# Reading a nanobody interface with LexA

The target is the LexA repressor from Eubacteriales, possibly a single domain of it.

Target sequence: MVGPVFNHVCLSNQDLLNAIKNYTERHGYSPTIRELSKITGAGVGTVHKHLNELLYGGYVKVEQPRRRALRVVKDYD

Starting nanobody, numbered sequentially along the chain: QLQLVESGGGLVQAGGSMRLSCAASRNIGNDLPGWHRQAPGKQRELVAKIYDDRTYYADSVKGRFTISRDNTKNTVYLQMNSLKVEDTAVYYCAAFEASPIYLYWGQGTQVTVSS

The predicted pose of the binder on its target:
Amino acid sequence: MVGPVFNHVCLSNQDLLNAIKNYTERHGYSPTIRELSKITGAGVGTVHKHLNELLYGGYVKVEQPRRRALRVVKDYD
Amino acid sequence: QLQLVESGGGLVQAGGSMRLSCAASRNIGNDLPGWHRQAPGKQRELVAKIYDDRTYYADSVKGRFTISRDNTKNTVYLQMNSLKVEDTAVYYCAAFEASPIYLYWGQGTQVTVSS
């Protein structure tokens, strides 16, 4: 368990993508929005905004019909 | 929970136009609404999506299709012009929800383009 992360720090889209990738790699399943909030130290609303950017840009997708459905499909350069 | 209902499909002659509507059970402005289609025997493909003031179109429909929305009516539109037989498919509206993370789909509406 790490201490405070990203407290009052500007969360980037790349930071969120890396958090999703690292969580999934460690656990074998993707995180929830609340888990991402805890990992990054950003509020749920801020995570949601960045998640929308990642989804719109095609960096992640949602795989139906299961829970924990996020999948990273490309990285930033 | 989130319900999406497509309408406006039907039969149209090649070269014609048609507008699809997707009525949502709540505001979906932050839910990344989009249109997908599935032709018989093919995989479902993304056609268009809209987020804030940004739009995306598949190469096969660029310049012919326009996605738009009316947040006062919780509705997303797909204007389809210069229709081709290749556009024949079931068209689905989709929207994303973040808590929990889930992609919602409408029931689909058939678009058939005859030559």

Every structure and change in binding here is a computational prediction, not a measurement.

## The three CDR loops

Problem: Binder Y56, in CDR2, only grazes the target's own Y56. Would you expect Y56->D to loosen the predicted hold?

Solution: No, the modelled hold is about the same, and the starting design remains the baseline. Aspartate also just brushes the target, suggesting that the ring adds little.

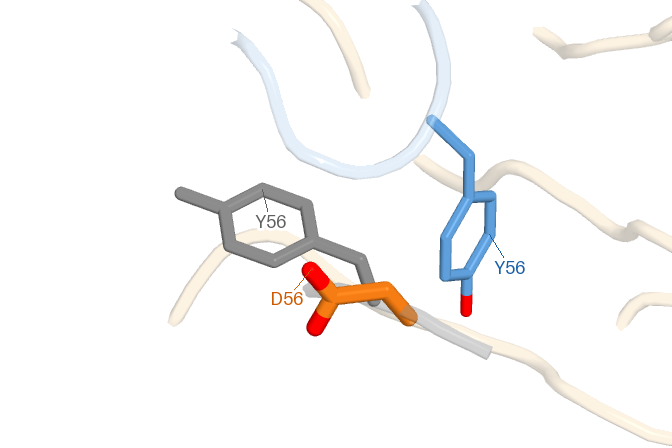
Y56->D beside target Y56, with the old side chain gray, the new one orange and the target blue. Dashes in these pictures mark polar contacts in a single prediction; the text follows the consensus of the predictions, so the two can differ.

Problem: Binder D31 (CDR1) has no steady partner, while Y102 (CDR3) rests against target Q64. Does the D31->M/Y102->R mutant hold on any differently in the model?

Solution: Yes, its predicted hold is far weaker. No reliable pose emerges, and neither replacement can be singled out.

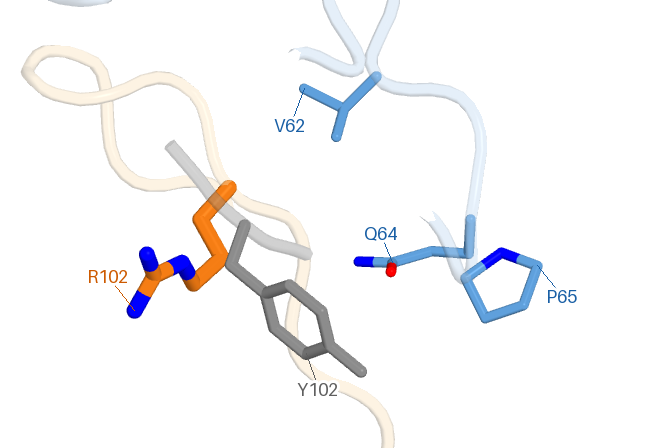
Y102->R overlaid on the earlier pose, near target V62, Q64 and P65.

Problem: Binder L32 (CDR1) lies against target N52 and L55, and binder S99 (CDR3) skims target I33. What happens to predicted binding with L32->I/S99->R?

Solution: Computed binding falls sharply, leaving no dependable pose. Isoleucine's branching or arginine's bulk and charge could be responsible.

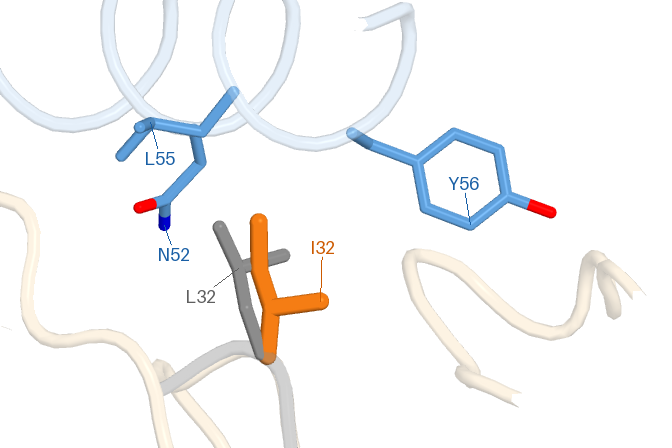
L32->I overlaid on the earlier pose, near target N52, L55 and Y56.

Problem: L32->I/I101->F repeats that CDR1 replacement and alters a CDR3 isoleucine nestled among target T32, L51, V62 and L70. Where does it land relative to the baseline?

Solution: Far below it, with the predicted placement uncertain. A ring may crowd this largely nonpolar patch, but L32->I could equally be the cause.

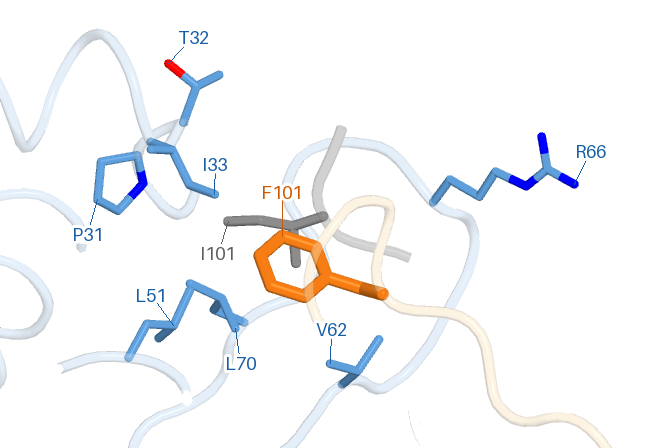
I101->F among target residues including T32, L51, V62 and L70.

Problem: Binder T55 (CDR2) makes a backbone hydrogen bond to target Y56. In CDR3, F96 covers target L51, L55 and V62, and Y102 meets target Q64. Is T55->Y/F96->I/Y102->L predicted to bind better or worse?

Solution: Much worse, and the model cannot place it reliably. Losing two aromatic rings may cost packing, though the three effects cannot be separated.

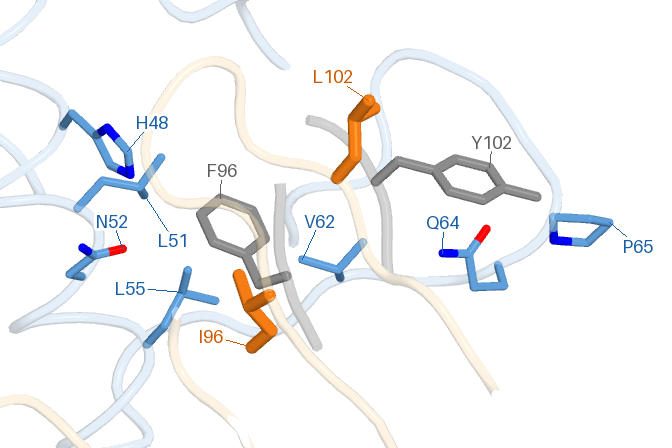
F96->I/Y102->L overlaid on the earlier pose, near target L51, L55, V62 and Q64.

## Around the target helix from H48 to Y56

Problem: Binder P33, in CDR1, makes no steady contact. Would you expect P33->V to loosen the modelled hold?

Solution: No, the predicted hold tightens, and this mutant becomes the baseline. V33 has no steady partner either, but binder D31 now hydrogen-bonds to target H48 and N52. Binder N30 loses its backbone bond and L32 its packing with target N52, while binder D52 no longer sits near the like-charged target E53. Removing proline's constraint probably lets CDR1 settle differently.

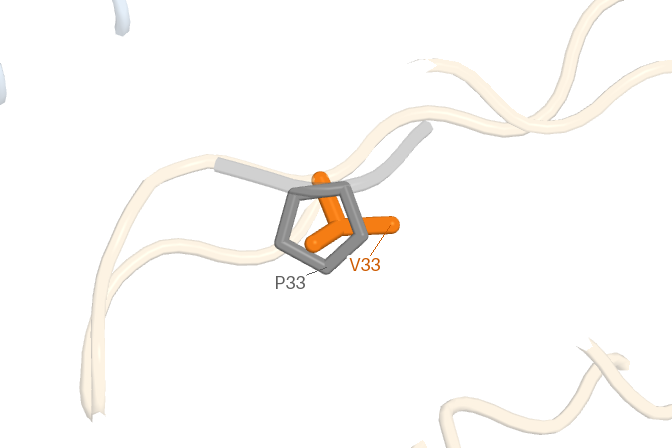
P33->V, with no target residue close enough to draw.

Problem: Binder F96 now spans target L51, N52, L55 and V62. If we swap in F96->G, does the predicted hold change?

Solution: Yes, the modelled hold weakens greatly, with no trustworthy pose. Glycine probably leaves the nonpolar patch uncovered and may make CDR3 floppier.

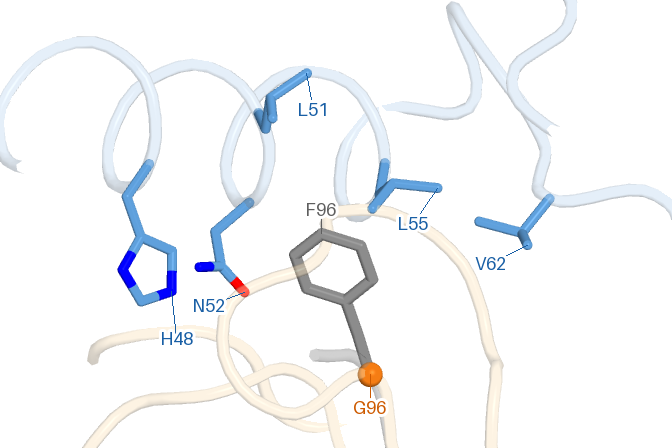
F96->G overlaid on the earlier pose, facing target L51, N52, L55 and V62.

Problem: Binder K49, in CDR2, lies along target Y56 and hydrogen-bonds to its backbone. Suppose K49->V is introduced: what happens to computed binding?

Solution: Predicted binding drops steeply, and the pose becomes uncertain. A likely reason is that valine has neither lysine's reach nor its hydrogen-bonding amine.

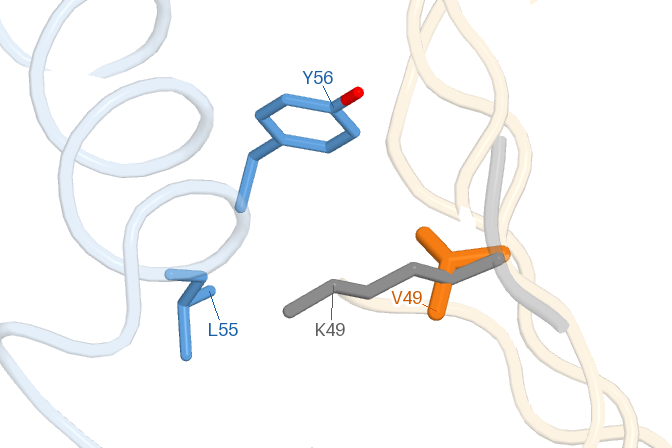
K49->V near target L55 and Y56.

Problem: D31->I/F96->L/I101->L alters the aspartate bonded to target H48 and N52, the ring over target L51 and L55, and the isoleucine against target T32, L51 and L70. Where does it land against the baseline?

Solution: Far below, without a convincing predicted pose. Isoleucine cannot make aspartate's side-chain hydrogen bonds, and the leucines may fit poorly, but their shares are unknown.

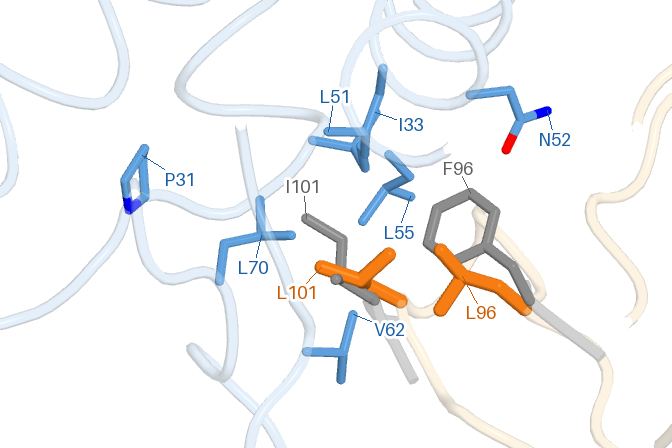
F96->L/I101->L near target L51, L55, V62 and L70.

## CDR1 and the target loop around R66

Problem: Binder D31 bonds to target H48 and N52, and binder Y102 now leans on target R66. Should D31->F/Y102->E bind better or worse in the model?

Solution: Far worse, with no reliable pose predicted. Lost hydrogen bonds, lost ring packing or both could explain it.

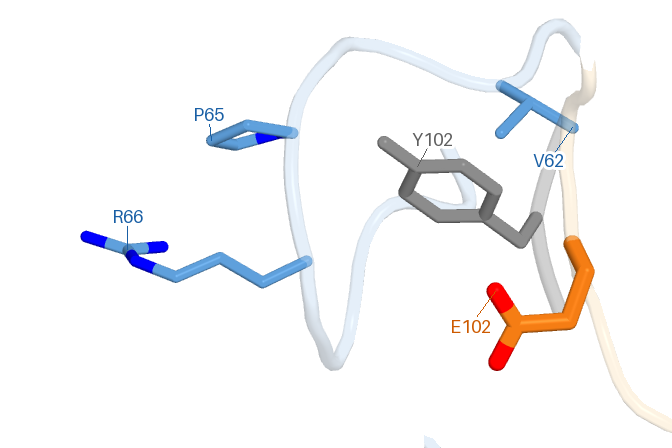
Y102->E overlaid on the earlier pose, near target V62, P65 and R66.

Problem: In this baseline, binder Y56 presses against target Y56, and binder Y102 against target R66. Would you expect Y56->D/Y102->S to loosen the predicted hold?

Solution: No, the computed hold tightens, and both replacements enter the baseline. Binder D56 only grazes target Y56, and binder S102 skims target V62 and Q64. These lighter contacts do not explain the gain.

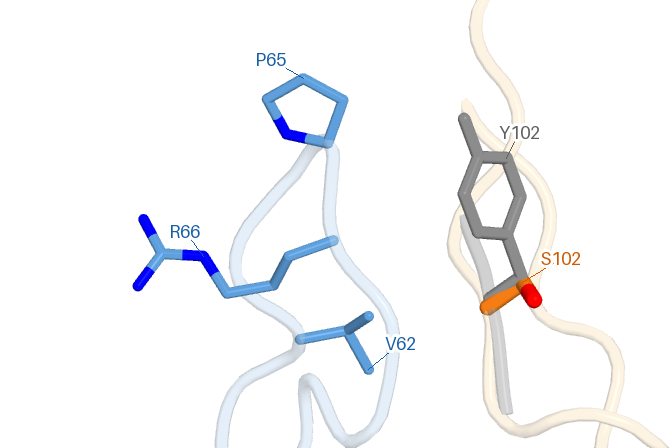
Y102->S near target V62, P65 and R66.

Problem: Binder D31 still bonds to target H48 and N52. With D31->F alone, does the modelled binder hold on any differently?

Solution: Yes, its predicted hold is far poorer and its placement unresolved. This isolates position 31, suggesting that a bulky nonpolar ring cannot stand in for a small hydrogen-bond acceptor.

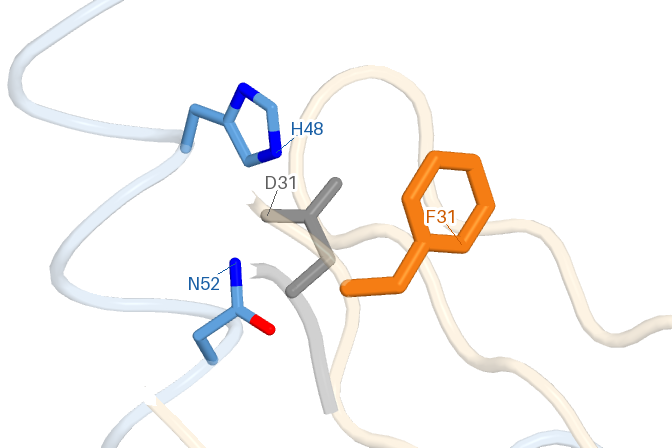
D31->F overlaid on the earlier pose, beside target H48 and N52.

Problem: Binder P100, in CDR3, has no steady partner. What does P100->R do to predicted binding?

Solution: Modelled binding decreases greatly. Arginine finds no steady partner, and binder D31 loses its bonds to target H48 and N52. This proline may maintain a loop shape that seats the rest of the binder.

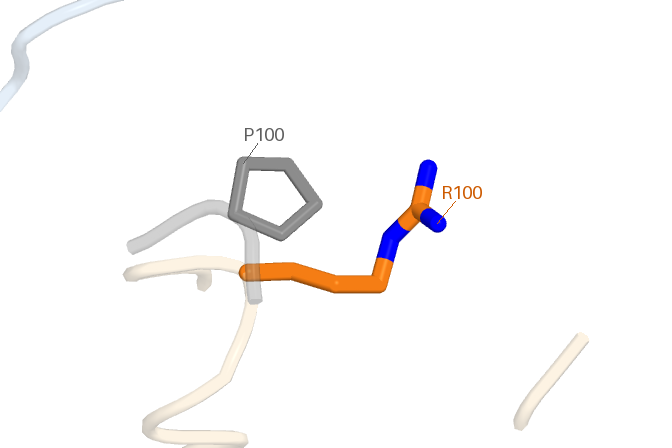
P100->R, with no target residue near enough to show.

Problem: Binder L32 touches target L55 and Y56 and makes a backbone hydrogen bond to target N52. In CDR3, S102 skims target V62 and Q64, while Y104 has no steady contact. Where does L32->F/S102->F/Y104->D land relative to the baseline?

Solution: Above it in the predictions, so all three replacements carry forward. Binder F32 keeps leucine's contacts, F102 spreads over target V62, Q64, R66 and A69, and D104 forms a salt bridge with target R66. That arginine also gains a salt bridge from binder E97 and packing from binder Q1 and P100, although binder L103 loses its backbone bond to target Q64. Enclosing the arginine plausibly helps, but no single replacement can take the credit.

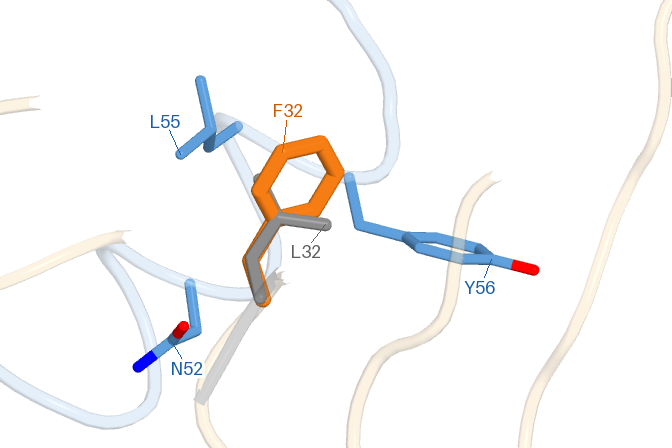
L32->F beside target N52, L55 and Y56.

## CDR3 and binder position 31

Problem: Binder S99 only brushes target I33. Is S99->R expected to bind better or worse than the baseline?

Solution: Neither; predicted binding is about the same, so serine stays. The arginine sits near the like-charged target R34, apparently at little net cost.

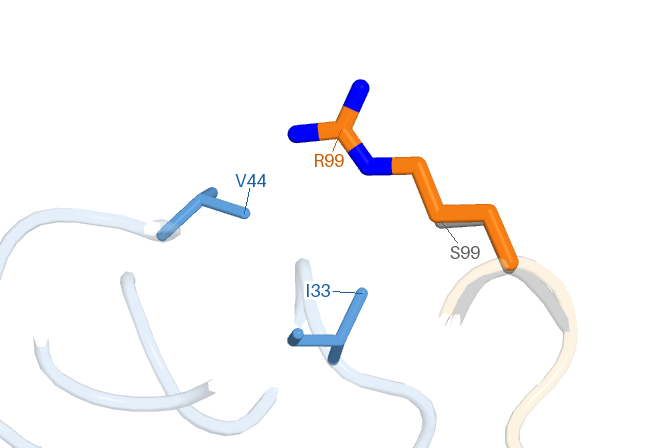
S99->R near target I33 and V44.

Problem: D31->N/F96->M/F102->T changes the aspartate bonded to target H48 and N52, the ring on the target helix, and the ring spanning target V62, Q64, R66 and A69. Would you expect a looser predicted hold?

Solution: Yes, much looser in the model. Binder N31 merely rests on target N52, M96 misses target H48, and T102 only grazes target V62 and Q64. Target R66 loses binder Q1, E97 and P100. Together these losses seem to outweigh a new hydrogen bond from binder Y51 to target E53.

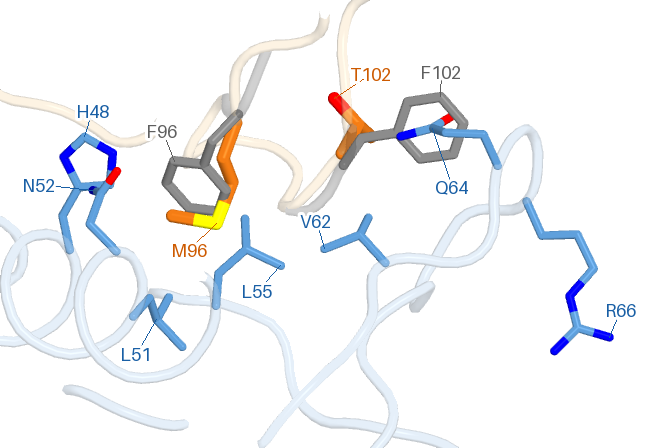
F96->M/F102->T near target H48, L51, L55, V62, Q64 and R66.

Problem: Binder D31 bonds to target H48 and N52, and binder P100 now touches target R66. Does swapping in D31->W/P100->D alter the computed hold?

Solution: Yes, the predicted hold is far weaker, and the pose shifts. Tryptophan scarcely reaches target N52, and the new aspartate has no steady partner. Binder Q1 and E97 leave target R66, and binder F102 leaves target V62. Added bulk or a reshaped loop could be responsible.

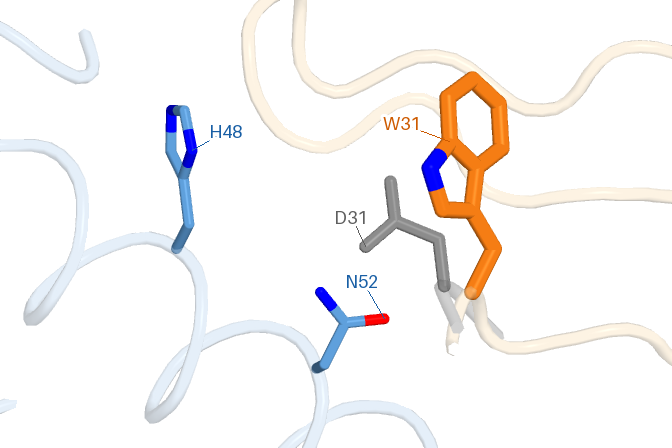
D31->W beside target H48 and N52.

## The whole interface

The best design carries L32->F/P33->V/Y56->D/Y102->F/Y104->D. It is predicted to bind far better than the start, with a confidently modelled interface.

Final sequence: QLQLVESGGGLVQAGGSMRLSCAASRNIGNDFVGWHRQAPGKQRELVAKIYDDRTDYADSVKGRFTISRDNTKNTVYLQMNSLKVEDTAVYYCAAFEASPIFLDWGQGTQVTVSS

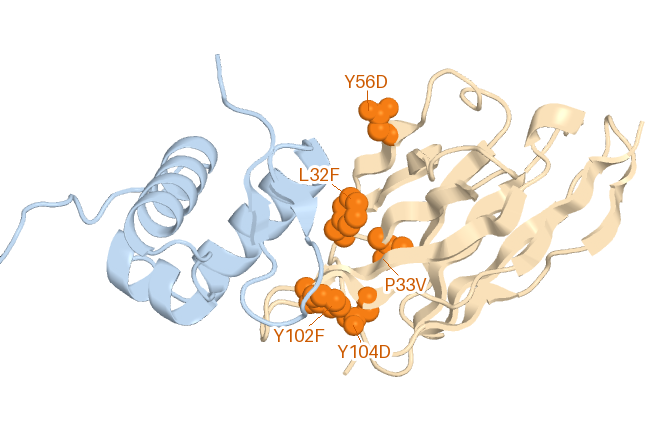
The final complex, with the target pale blue, the binder pale orange and side chains that differ from the start as orange spheres.

Along the target helix, the predictions favor a small acceptor, binder D31, facing target H48 and N52, and an aromatic F96 over target L51 and L55. They also favor a long donor, binder K49, reaching the backbone of target Y56. Binder I101 covers target L51 and L70, and binder R54 pairs with target E53, though neither is tested alone.

Around target R66, the favored arrangement combines binder F102 with acidic E97 and D104, accompanied by F32 on the target helix. Loop shape appears to matter too, with valine preferred at binder position 33 and proline at 100. The predictions argue against bulky nonpolar residues at binder position 31, stripping the side chain from 96, valine at 49, and trading proline 100 for a charged residue.